The surface this binder covers is a largely hydrophobic patch of beta strands, bordered by loops and helices, on the coenzyme Q-binding protein COQ10 START domain-containing protein from Dermatophilaceae.

Target sequence: MTEYVETVDIAVDPQLLFDYLADVANLPRYMPRLSRAEEAGDGAVSVTAAPRLADGSRVEVEGTAWTRVDAPGRTFSWGSVGGRHGYRGSFDIDAHEGGSSLTVRIMSERADADSVRAGLRDVLASIKRLTEGGTTT

Starting binder, 71 residues: EKEKVVSFKIRIGDTVLDIQDLDRESLERILRIFDELEKNSGFFAGSPWAMFLYEMAREFIEDRLEEMEEQ

The predicted pose of the binder on its target:
Amino acid sequence: MTEYVETVDIAVDPQLLFDYLADVANLPRYMPRLSRAEEAGDGAVSVTAAPRLADGSRVEVEGTAWTRVDAPGRTFSWGSVGGRHGYRGSFDIDAHEGGSSLTVRIMSERADADSVRAGLRDVLASIKRLTEGGTTT
Amino acid sequence: EKEKVVSFKIRIGDTVLDIQDLDRESLERILRIFDELEKNSGFFAGSPWAMFLYEMAREFIEDRLEEMEEQ
Repeated sequence: MTEYVETVDIAVDPQLLFDYLADVANLPRYMPRLSRAEEAGDGAVSVTAAPRLADGSRVEVEGTAWTRVDAPGRTFSWGSVGGRHGYRGSFDIDAHEGGSSLTVRIMSERADADSVRAGLRDVLASIKRLTEGGTTT
Repeated sequence: EKEKVVSFKIRIGDTVLDIQDLDRESLERILRIFDELEKNSGFFAGSPWAMFLYEMAREFIEDRLEEMEEQ
């Protein structure tokens, strides 16, 4: 297990940013490669990723993740449901005068480190763009 | 205690396959599909939820295959 950490400054009130990220309906908007996310009760979320093979055919992978508000307005985390090992990640929000500092942390064994970091930066840039662009639509 | 069942489903076209119901050959085919998707390197890496979903599904399949070998 390797931990990957990336941070970005976002000019949005910390509570508004937290509410956006923790709303399951917004997951597919800011989390690339997710096609669907639905609440499954008791903090669980059913998530679907839908990669395409080289021939254009779609392969959908669906599974359940837990979610948890570790600190309201500050920390929101997710992970696997069941299993022998806990894959997990979190968003941590720190307040500052210009708005928020958003940190993403993930635990992974099988990803290329440079690709993981670049992708995390892309996720953070997407969240920044979506939330700094005004109200949610 | 409320049990959380580890369950992953793979959809190919209109067919939904529950990983825990598949035989060895089907599970090995899915691992080859995952290997091909990983070659397209940008898909799962850097997407925290997609990457965690992929890694958990792969681990589940590998554990199932290991259990079958012990039988």

The binder's first strand pairs with a target strand, and its second helix lies across the patch. All structures are modelled, and every verdict on binding comes from a computed assessment of the interface, not a measurement. Each round mutates the reference, the best design so far, and only mutations that improve on it carry forward. Mutated residues are always the binder's.

Round 1 puts isoleucine in place of Leu53, which rests on the target's Val47, Thr48, Val61 and Gly63, and methionine in place of Glu62, which has no lasting contact. Our calculations indicate that the pair is neutral toward complex formation. Ile53 keeps all but Thr48, and Met62 stays clear, so the site seems to tolerate a similar aliphatic shape.

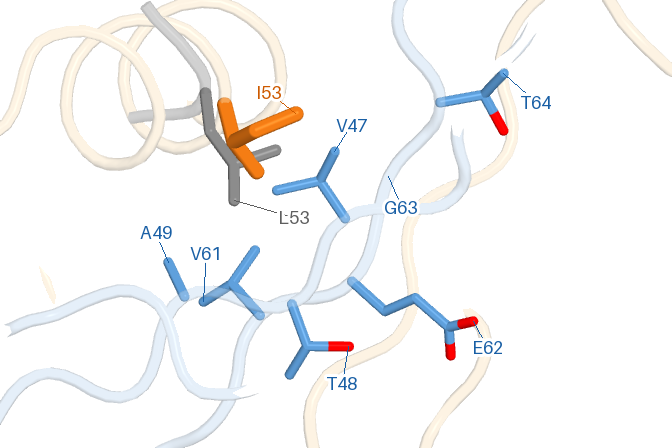
Isoleucine in place of Leu53 near the target's Val47, Val61 and Gly63, with the old side chain gray, the new one orange and target residues blue. These views use one predicted model apiece and draw its polar contacts as dashes; the text goes by what most predictions agree on, which may be fewer bonds.

Round 2 tries glutamine in place of Arg11, leucine in place of Ala45 and tryptophan in place of Phe52. The old residues respectively form a salt bridge with the target's Glu60, touch its Ser115 and Val116, and lie against its Ala65, Gly79, Ser80 and Tyr87. The interface is predicted to become neither stronger nor weaker. Gln11 loses the bridge but keeps the backbone pairing, Leu45 only grazes the target, and Trp52 trades the target's Ser80 for Trp78. Extra bulk brings no evident gain.

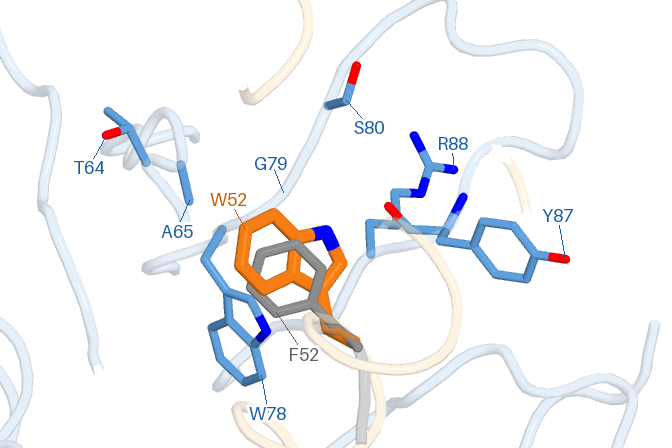
Tryptophan in place of Phe52 near the target's Ala65, Trp78, Gly79 and Tyr87.

Round 3 has methionine in place of Phe52 and aspartate in place of Met56, both second-helix residues touching the target's Ser80 and Tyr87. We flag the pair as probably indistinguishable from the reference in predicted binding. Met52 keeps the ring's partners and adds the target's Trp78, while Asp56 hydrogen-bonds to its Ser80 and His85. Contacts lost elsewhere may offset these gains.

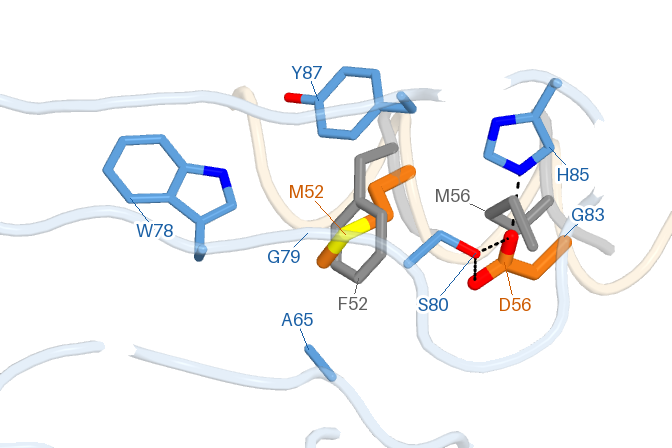
Methionine in place of Phe52 and aspartate in place of Met56 near the target's Trp78, Ser80, His85 and Tyr87.

Round 4 introduces leucine in place of Lys9 and methionine in place of Gly42, whose backbones hydrogen-bond to the target's Glu62 and Arg33, respectively. Predicted affinity is essentially unchanged. Both bonds survive, plausibly because they need no particular side chain, and Leu9 also leans on that glutamate.

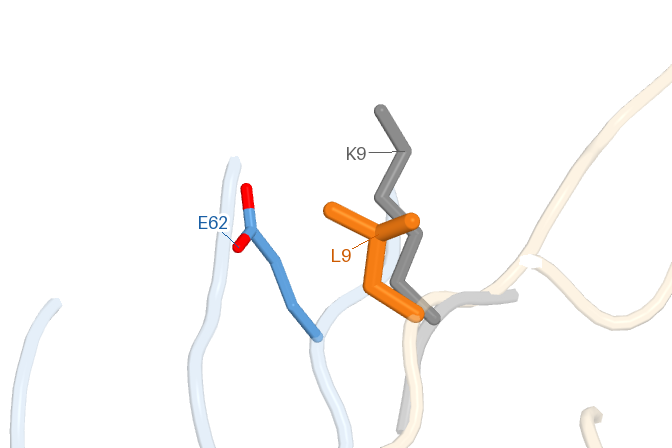
Leucine in place of Lys9 beside the target's Glu62.

Round 5 combines histidine in place of Val6, leucine in place of Ala45 and glutamate in place of Met56. Val6 brushes the target's Val81, Ala45 meets its Ser115 and Val116, and Met56 meets its Ser80 and Tyr87. Our calculations indicate that the set favors complex formation, and it becomes the reference. His6 contacts the target's Gly82, Leu45 skims its Arg33, and Glu56 hydrogen-bonds to the backbone of its Val81 and Gly82. Glutamate's length may let it reach loop amides that aspartate does not, though no mutation is tested alone.

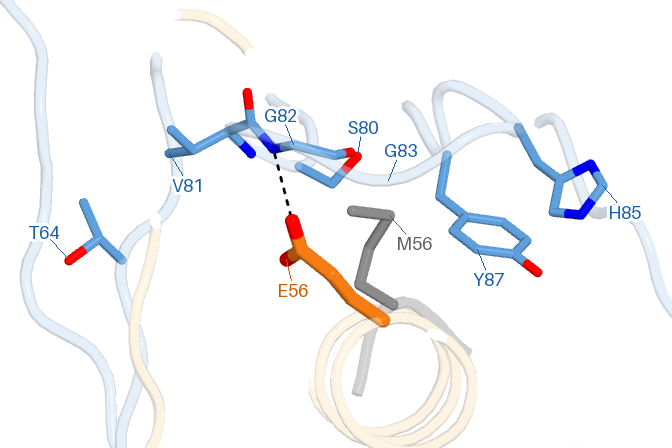
Glutamate in place of Met56 near the target's Ser80, Val81 and Gly82.

Round 6 puts histidine in place of Phe34, glutamine in place of Glu38 and glutamate in place of Asp63. Phe34 sits against the target's Val61, and the two acids form salt bridges with its Arg110 and Arg84, respectively. The interface is predicted to become much weaker. None of the new residues holds a contact, even the glutamate that preserves the charge. Losing hydrophobic and ionic contacts together probably explains the large drop.

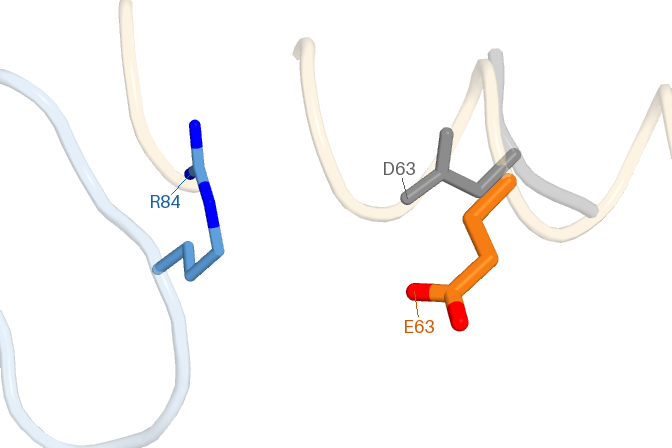
Glutamate in place of Asp63 near the target's Arg84.

Round 7 tests tryptophan in place of Leu37, glutamine in place of Glu38 and glutamine in place of Gly46. Leu37 nestles among the target's Pro51, Arg52, Leu53 and Val59, Glu38 pairs with its Arg110, and Gly46 hardly reaches it. We flag the set as probably far looser than the reference in the model. Gln46 hydrogen-bonds to the target's Arg33, but the salt bridge goes, and both Trp37 and the binder's Asn40 lose hold of the target's Arg52. The indole may be too bulky for this loop.

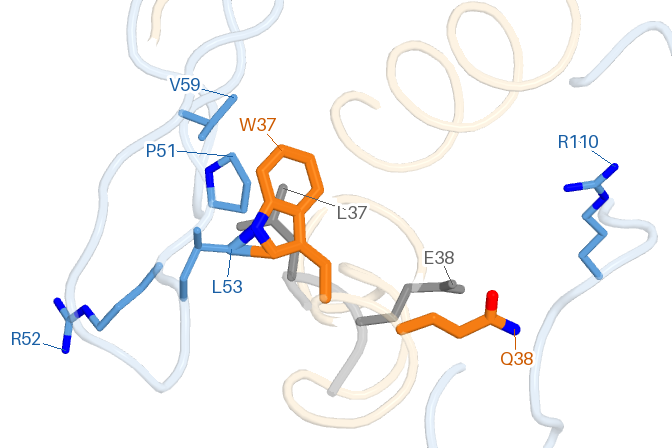
Tryptophan in place of Leu37 and glutamine in place of Glu38 near the target's Pro51, Arg52, Leu53, Val59 and Arg110.

Round 8 brings isoleucine in place of Lys9, methionine in place of Phe52 and glutamine in place of Glu55. Lys9 pairs by backbone with the target's Glu62, Phe52 now touches its Trp78 and Tyr87, and Glu55 meets its Tyr87 and forms a salt bridge with Arg110. The mutations increase predicted affinity and carry forward. Ile9 adds side-chain contact with that glutamate, Met52 extends to the target's Gly79 and Ser80, and Gln55 keeps only the tyrosine. Strand-favoring isoleucine and flexible methionine may fit better, but Met52 was part of a neutral round earlier, so credit stays with the group.

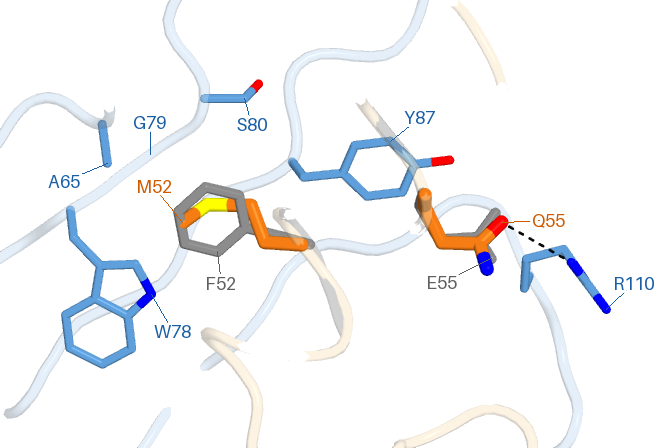
Methionine in place of Phe52 and glutamine in place of Glu55 near the target's Trp78, Gly79, Ser80, Tyr87 and Arg110.

Round 9 changes the loop between the binder's helices, with alanine in place of Ser41, which grazes the target's Arg52, and serine in place of Phe43, which rests on its Arg110. The pair computes as neutral toward complex formation. Ala41 makes no contact and Ser43 only skims the target's Arg110 and Asp112, suggesting that the ring contributes little.

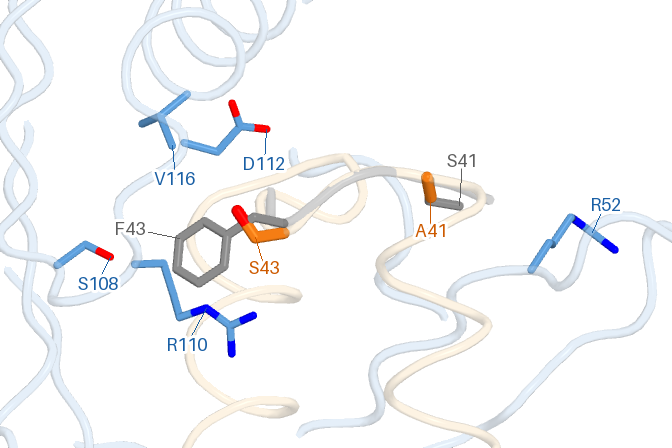
Serine in place of Phe43 and alanine in place of Ser41 near the target's Arg52, Arg110 and Asp112.

Round 10 has alanine in place of Arg11, which lies along the target's Glu60 and forms a salt bridge with its Glu62, and aspartate in place of Glu38, the partner of the target's Arg110. The interface is expected to become weaker. Ala11 keeps only the backbone pairing, and Asp38 loses its bridge. Both side chains are probably too short to reach.

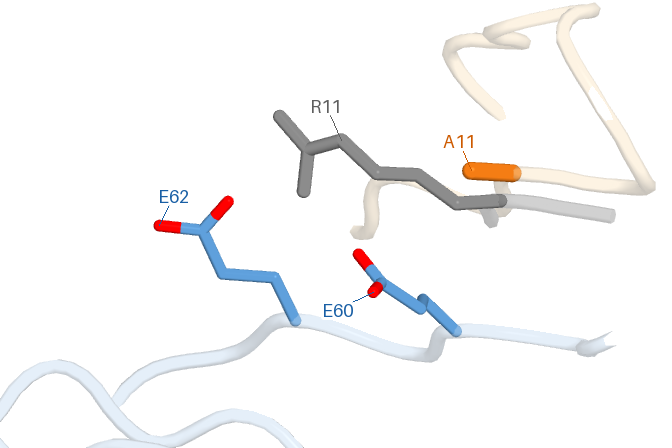
Alanine in place of Arg11 beside the target's Glu60 and Glu62.

Round 11 tries isoleucine in place of Val5, threonine in place of His6 and methionine in place of Ser47. The first two barely reach the target, while Ser47 touches its Met31 and hydrogen-bonds to the backbone of its Pro32. We flag the set as probably looser in predicted binding. Ile5 and Thr6 add no firm contact, and Met47 lies on the target's Pro32 and Arg33 without the hydrogen bond. The missing hydroxyl is a plausible cause.

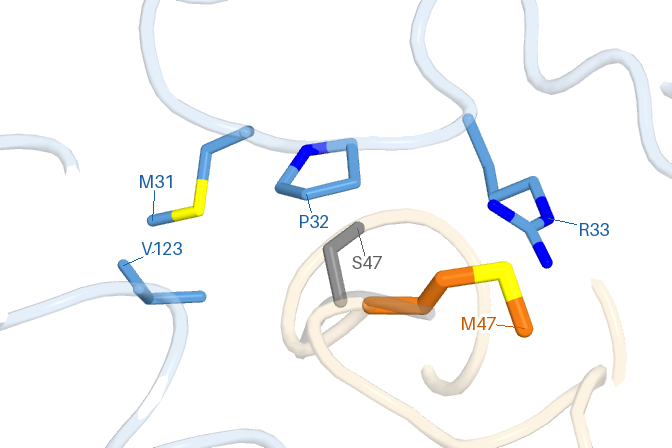
Methionine in place of Ser47 near the target's Met31, Pro32 and Arg33.

Round 12 puts serine in place of Phe43, still on the target's Arg110, and glycine in place of Leu45, which brushes its Arg33 and Pro51. The pair increases predicted affinity and becomes the reference. Ser43 now hydrogen-bonds through its backbone to the target's Arg33, and through both backbone and side chain to the backbone of its Arg52. Gly45 hardly touches anything. Since Ser43 made no such bonds in round 9, glycine's flexibility may let the loop settle differently.

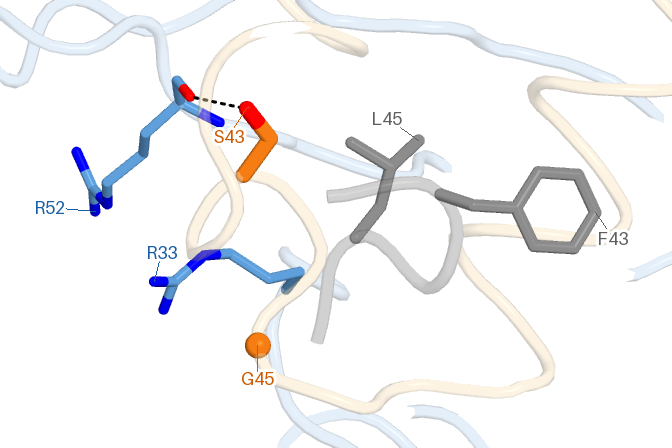
Serine in place of Phe43 and glycine in place of Leu45 near the target's Arg33 and Arg52, with the old binder laid onto the new pose.

Round 13 combines aspartate in place of Gly13 and alanine in place of Ser41, both without lasting contacts, with methionine in place of Asp63, the salt-bridge partner of the target's Arg84. Our calculations indicate that the set disfavors complex formation. The first two stay clear and Met63 merely grazes the arginine, so the lost bridge is the visible suspect.

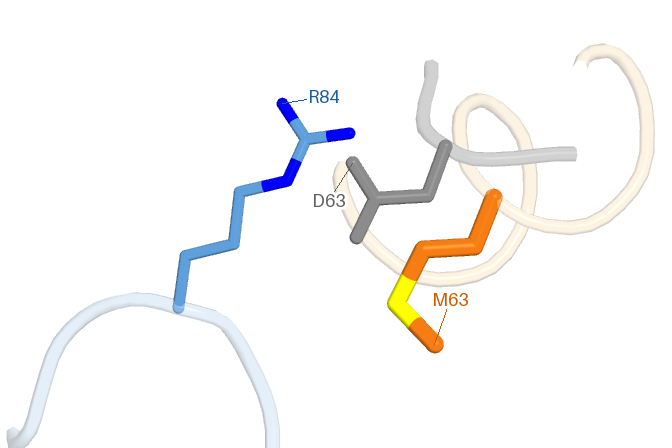
Methionine in place of Asp63 near the target's Arg84.

Round 14 tests proline in place of His6 and aspartate in place of Gly13, loop residues that currently have no firm contact. The interface is predicted to become weaker. Pro6 brushes the target's Gly82 and Asp13 touches nothing. Contacts do not explain this result, though both mutations restrict backbone freedom.

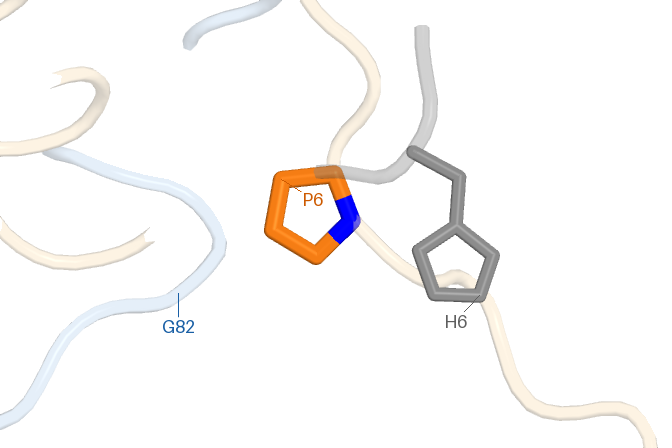
Proline in place of His6 near the target's Gly82, with the old binder laid onto the new pose.

Round 15 introduces valine in place of Ile10, valine in place of Ile33 and methionine in place of Leu53. The isoleucines meet the target's Val61 and Val59, respectively, and the leucine covers its Val47, Ala49 and Gly63. We flag the set as probably looser in the model. Val33 keeps its partner, but Val10 loses the target's Val61 and Met53 its Val47. Thinner hydrophobic packing may be responsible.

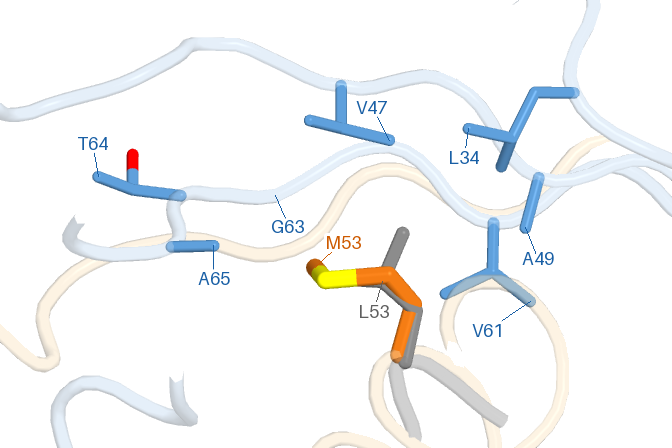
Methionine in place of Leu53 near the target's Val47, Ala49 and Gly63.

Round 16 has lysine in place of Ile9, arginine in place of Asn40 and isoleucine in place of Trp49. Ile9 leans on the target's Glu62, Asn40 hydrogen-bonds to its Arg52 backbone, and Trp49 fills a pocket formed by its Leu27, Met31, Leu34, Val47, Ala65, Thr67 and Trp78. Predicted affinity falls sharply. Lys9 keeps only its backbone pairing, Arg40 loses the hydrogen bond, and Ile49 no longer reaches the target's Ala65 or Thr67. An underfilled pocket is a likely cost, although the other losses may contribute.

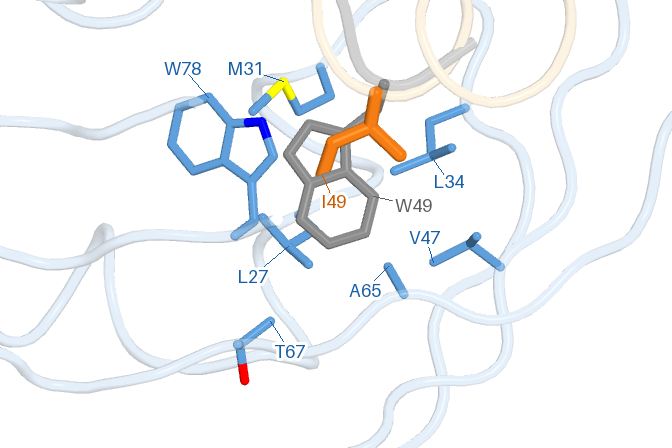
Isoleucine in place of Trp49 among the target's Leu27, Met31, Leu34, Val47, Ala65, Thr67 and Trp78.

Round 17 tries methionine in place of Arg11, aspartate in place of Glu36 and arginine in place of Asp63. The old residues respectively lie along the target's Glu60, skim its Leu53 and pair with its Arg84. The set is computed to disfavor complex formation. Met11 and Asp36 keep those contacts, but Arg63 sets a positive charge beside the target's arginine. Repulsion probably hurts, as may packing lost at the binder's Ile9, Ile10 and Ile33.

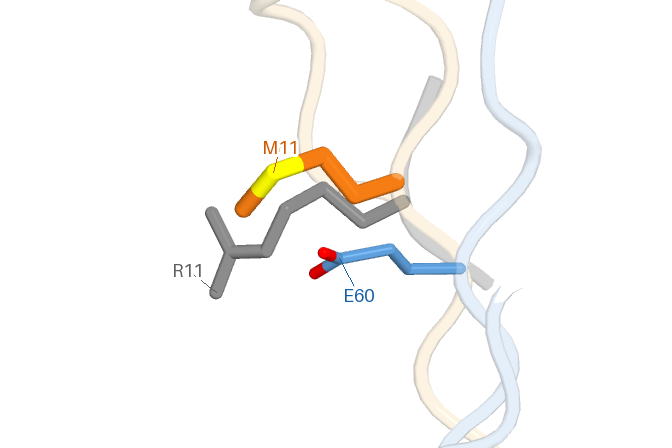
Methionine in place of Arg11 beside the target's Glu60.

Round 18 puts leucine in place of Phe34, which touches the target's Val61, and methionine in place of Leu53, over its Val47, Ala49 and Gly63. The interface is expected to become weaker. Met53 slips off the target's Val47, and Leu34 loses contact, as histidine did. Phenylalanine's larger ring may be needed to span the gap.

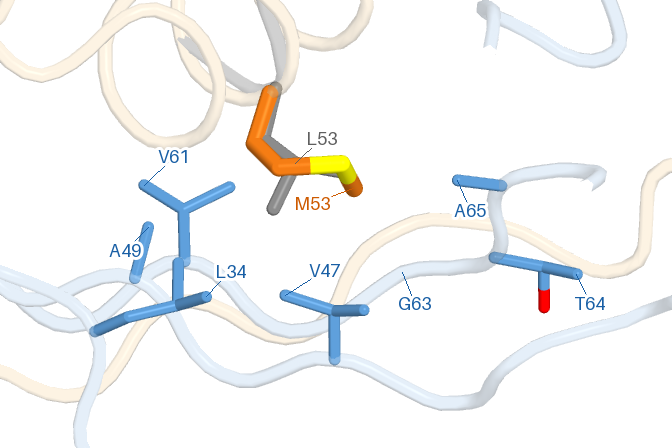
Methionine in place of Leu53 near the target's Val47, Ala49, Val61 and Gly63.

Round 19 pairs methionine in place of Leu53, at the same site, with aspartate in place of Glu59, which hydrogen-bonds to the target's Arg84 backbone, His85 and Tyr87. We flag the pair as probably indistinguishable from the reference in predicted binding. Asp59 gives up only the arginine, and Met53 keeps all of leucine's partners. Methionine thus seems tolerable, which points to its companion mutations in rounds 15 and 18.

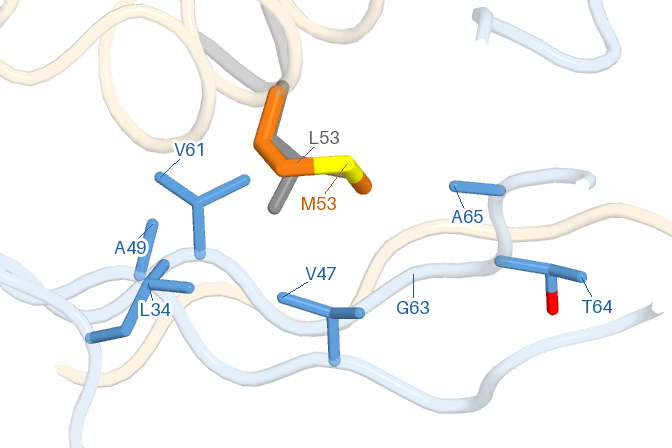
Methionine in place of Leu53 among the target's Val47, Ala49 and Gly63.

The best design is the one from round 12, carrying His6, Ile9, Ser43, Gly45, Met52, Gln55 and Glu56. It is predicted to bind far better than the start, with a confidently modelled interface.

Final binder: EKEKVHSFIIRIGDTVLDIQDLDRESLERILRIFDELEKNSGSFGGSPWAMMLYQEAREFIEDRLEEMEEQ

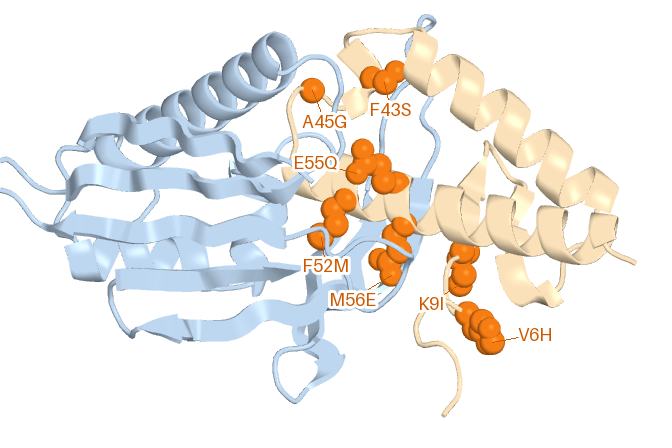
The whole final complex, with the target pale blue, the binder pale orange and side chains that differ from the start as orange spheres.

For this target, the predictions favor a hydrophobic center with polar edges, though most of the evidence comes from grouped mutations. On the binder, they favor tryptophan at 49 to fill the pocket, methionine at 52 and leucine or a similar side chain at 53. Ile10, Ile33, Phe34 and Leu37 cover the target's Val59, Val61 and the loop around its Pro51, while binder positions 9 and 11 pair by backbone with the target's strand.

At the edges, the models favor the binder's Asn40, Ser43 and Ser47 for hydrogen bonds to the target's backbone, with glycine at 45 for flexibility. They also favor acids facing the target's loop from Val81 to Tyr87: glutamate at 56, glutamate or aspartate at 59, and aspartate at 63. The changes to avoid, by these predictions, are shrinking the binder's Trp49 or Phe34, enlarging Leu37, replacing Gly13 or Glu38, losing the hydroxyl of Ser47, and placing a positive charge beside the target's Arg84.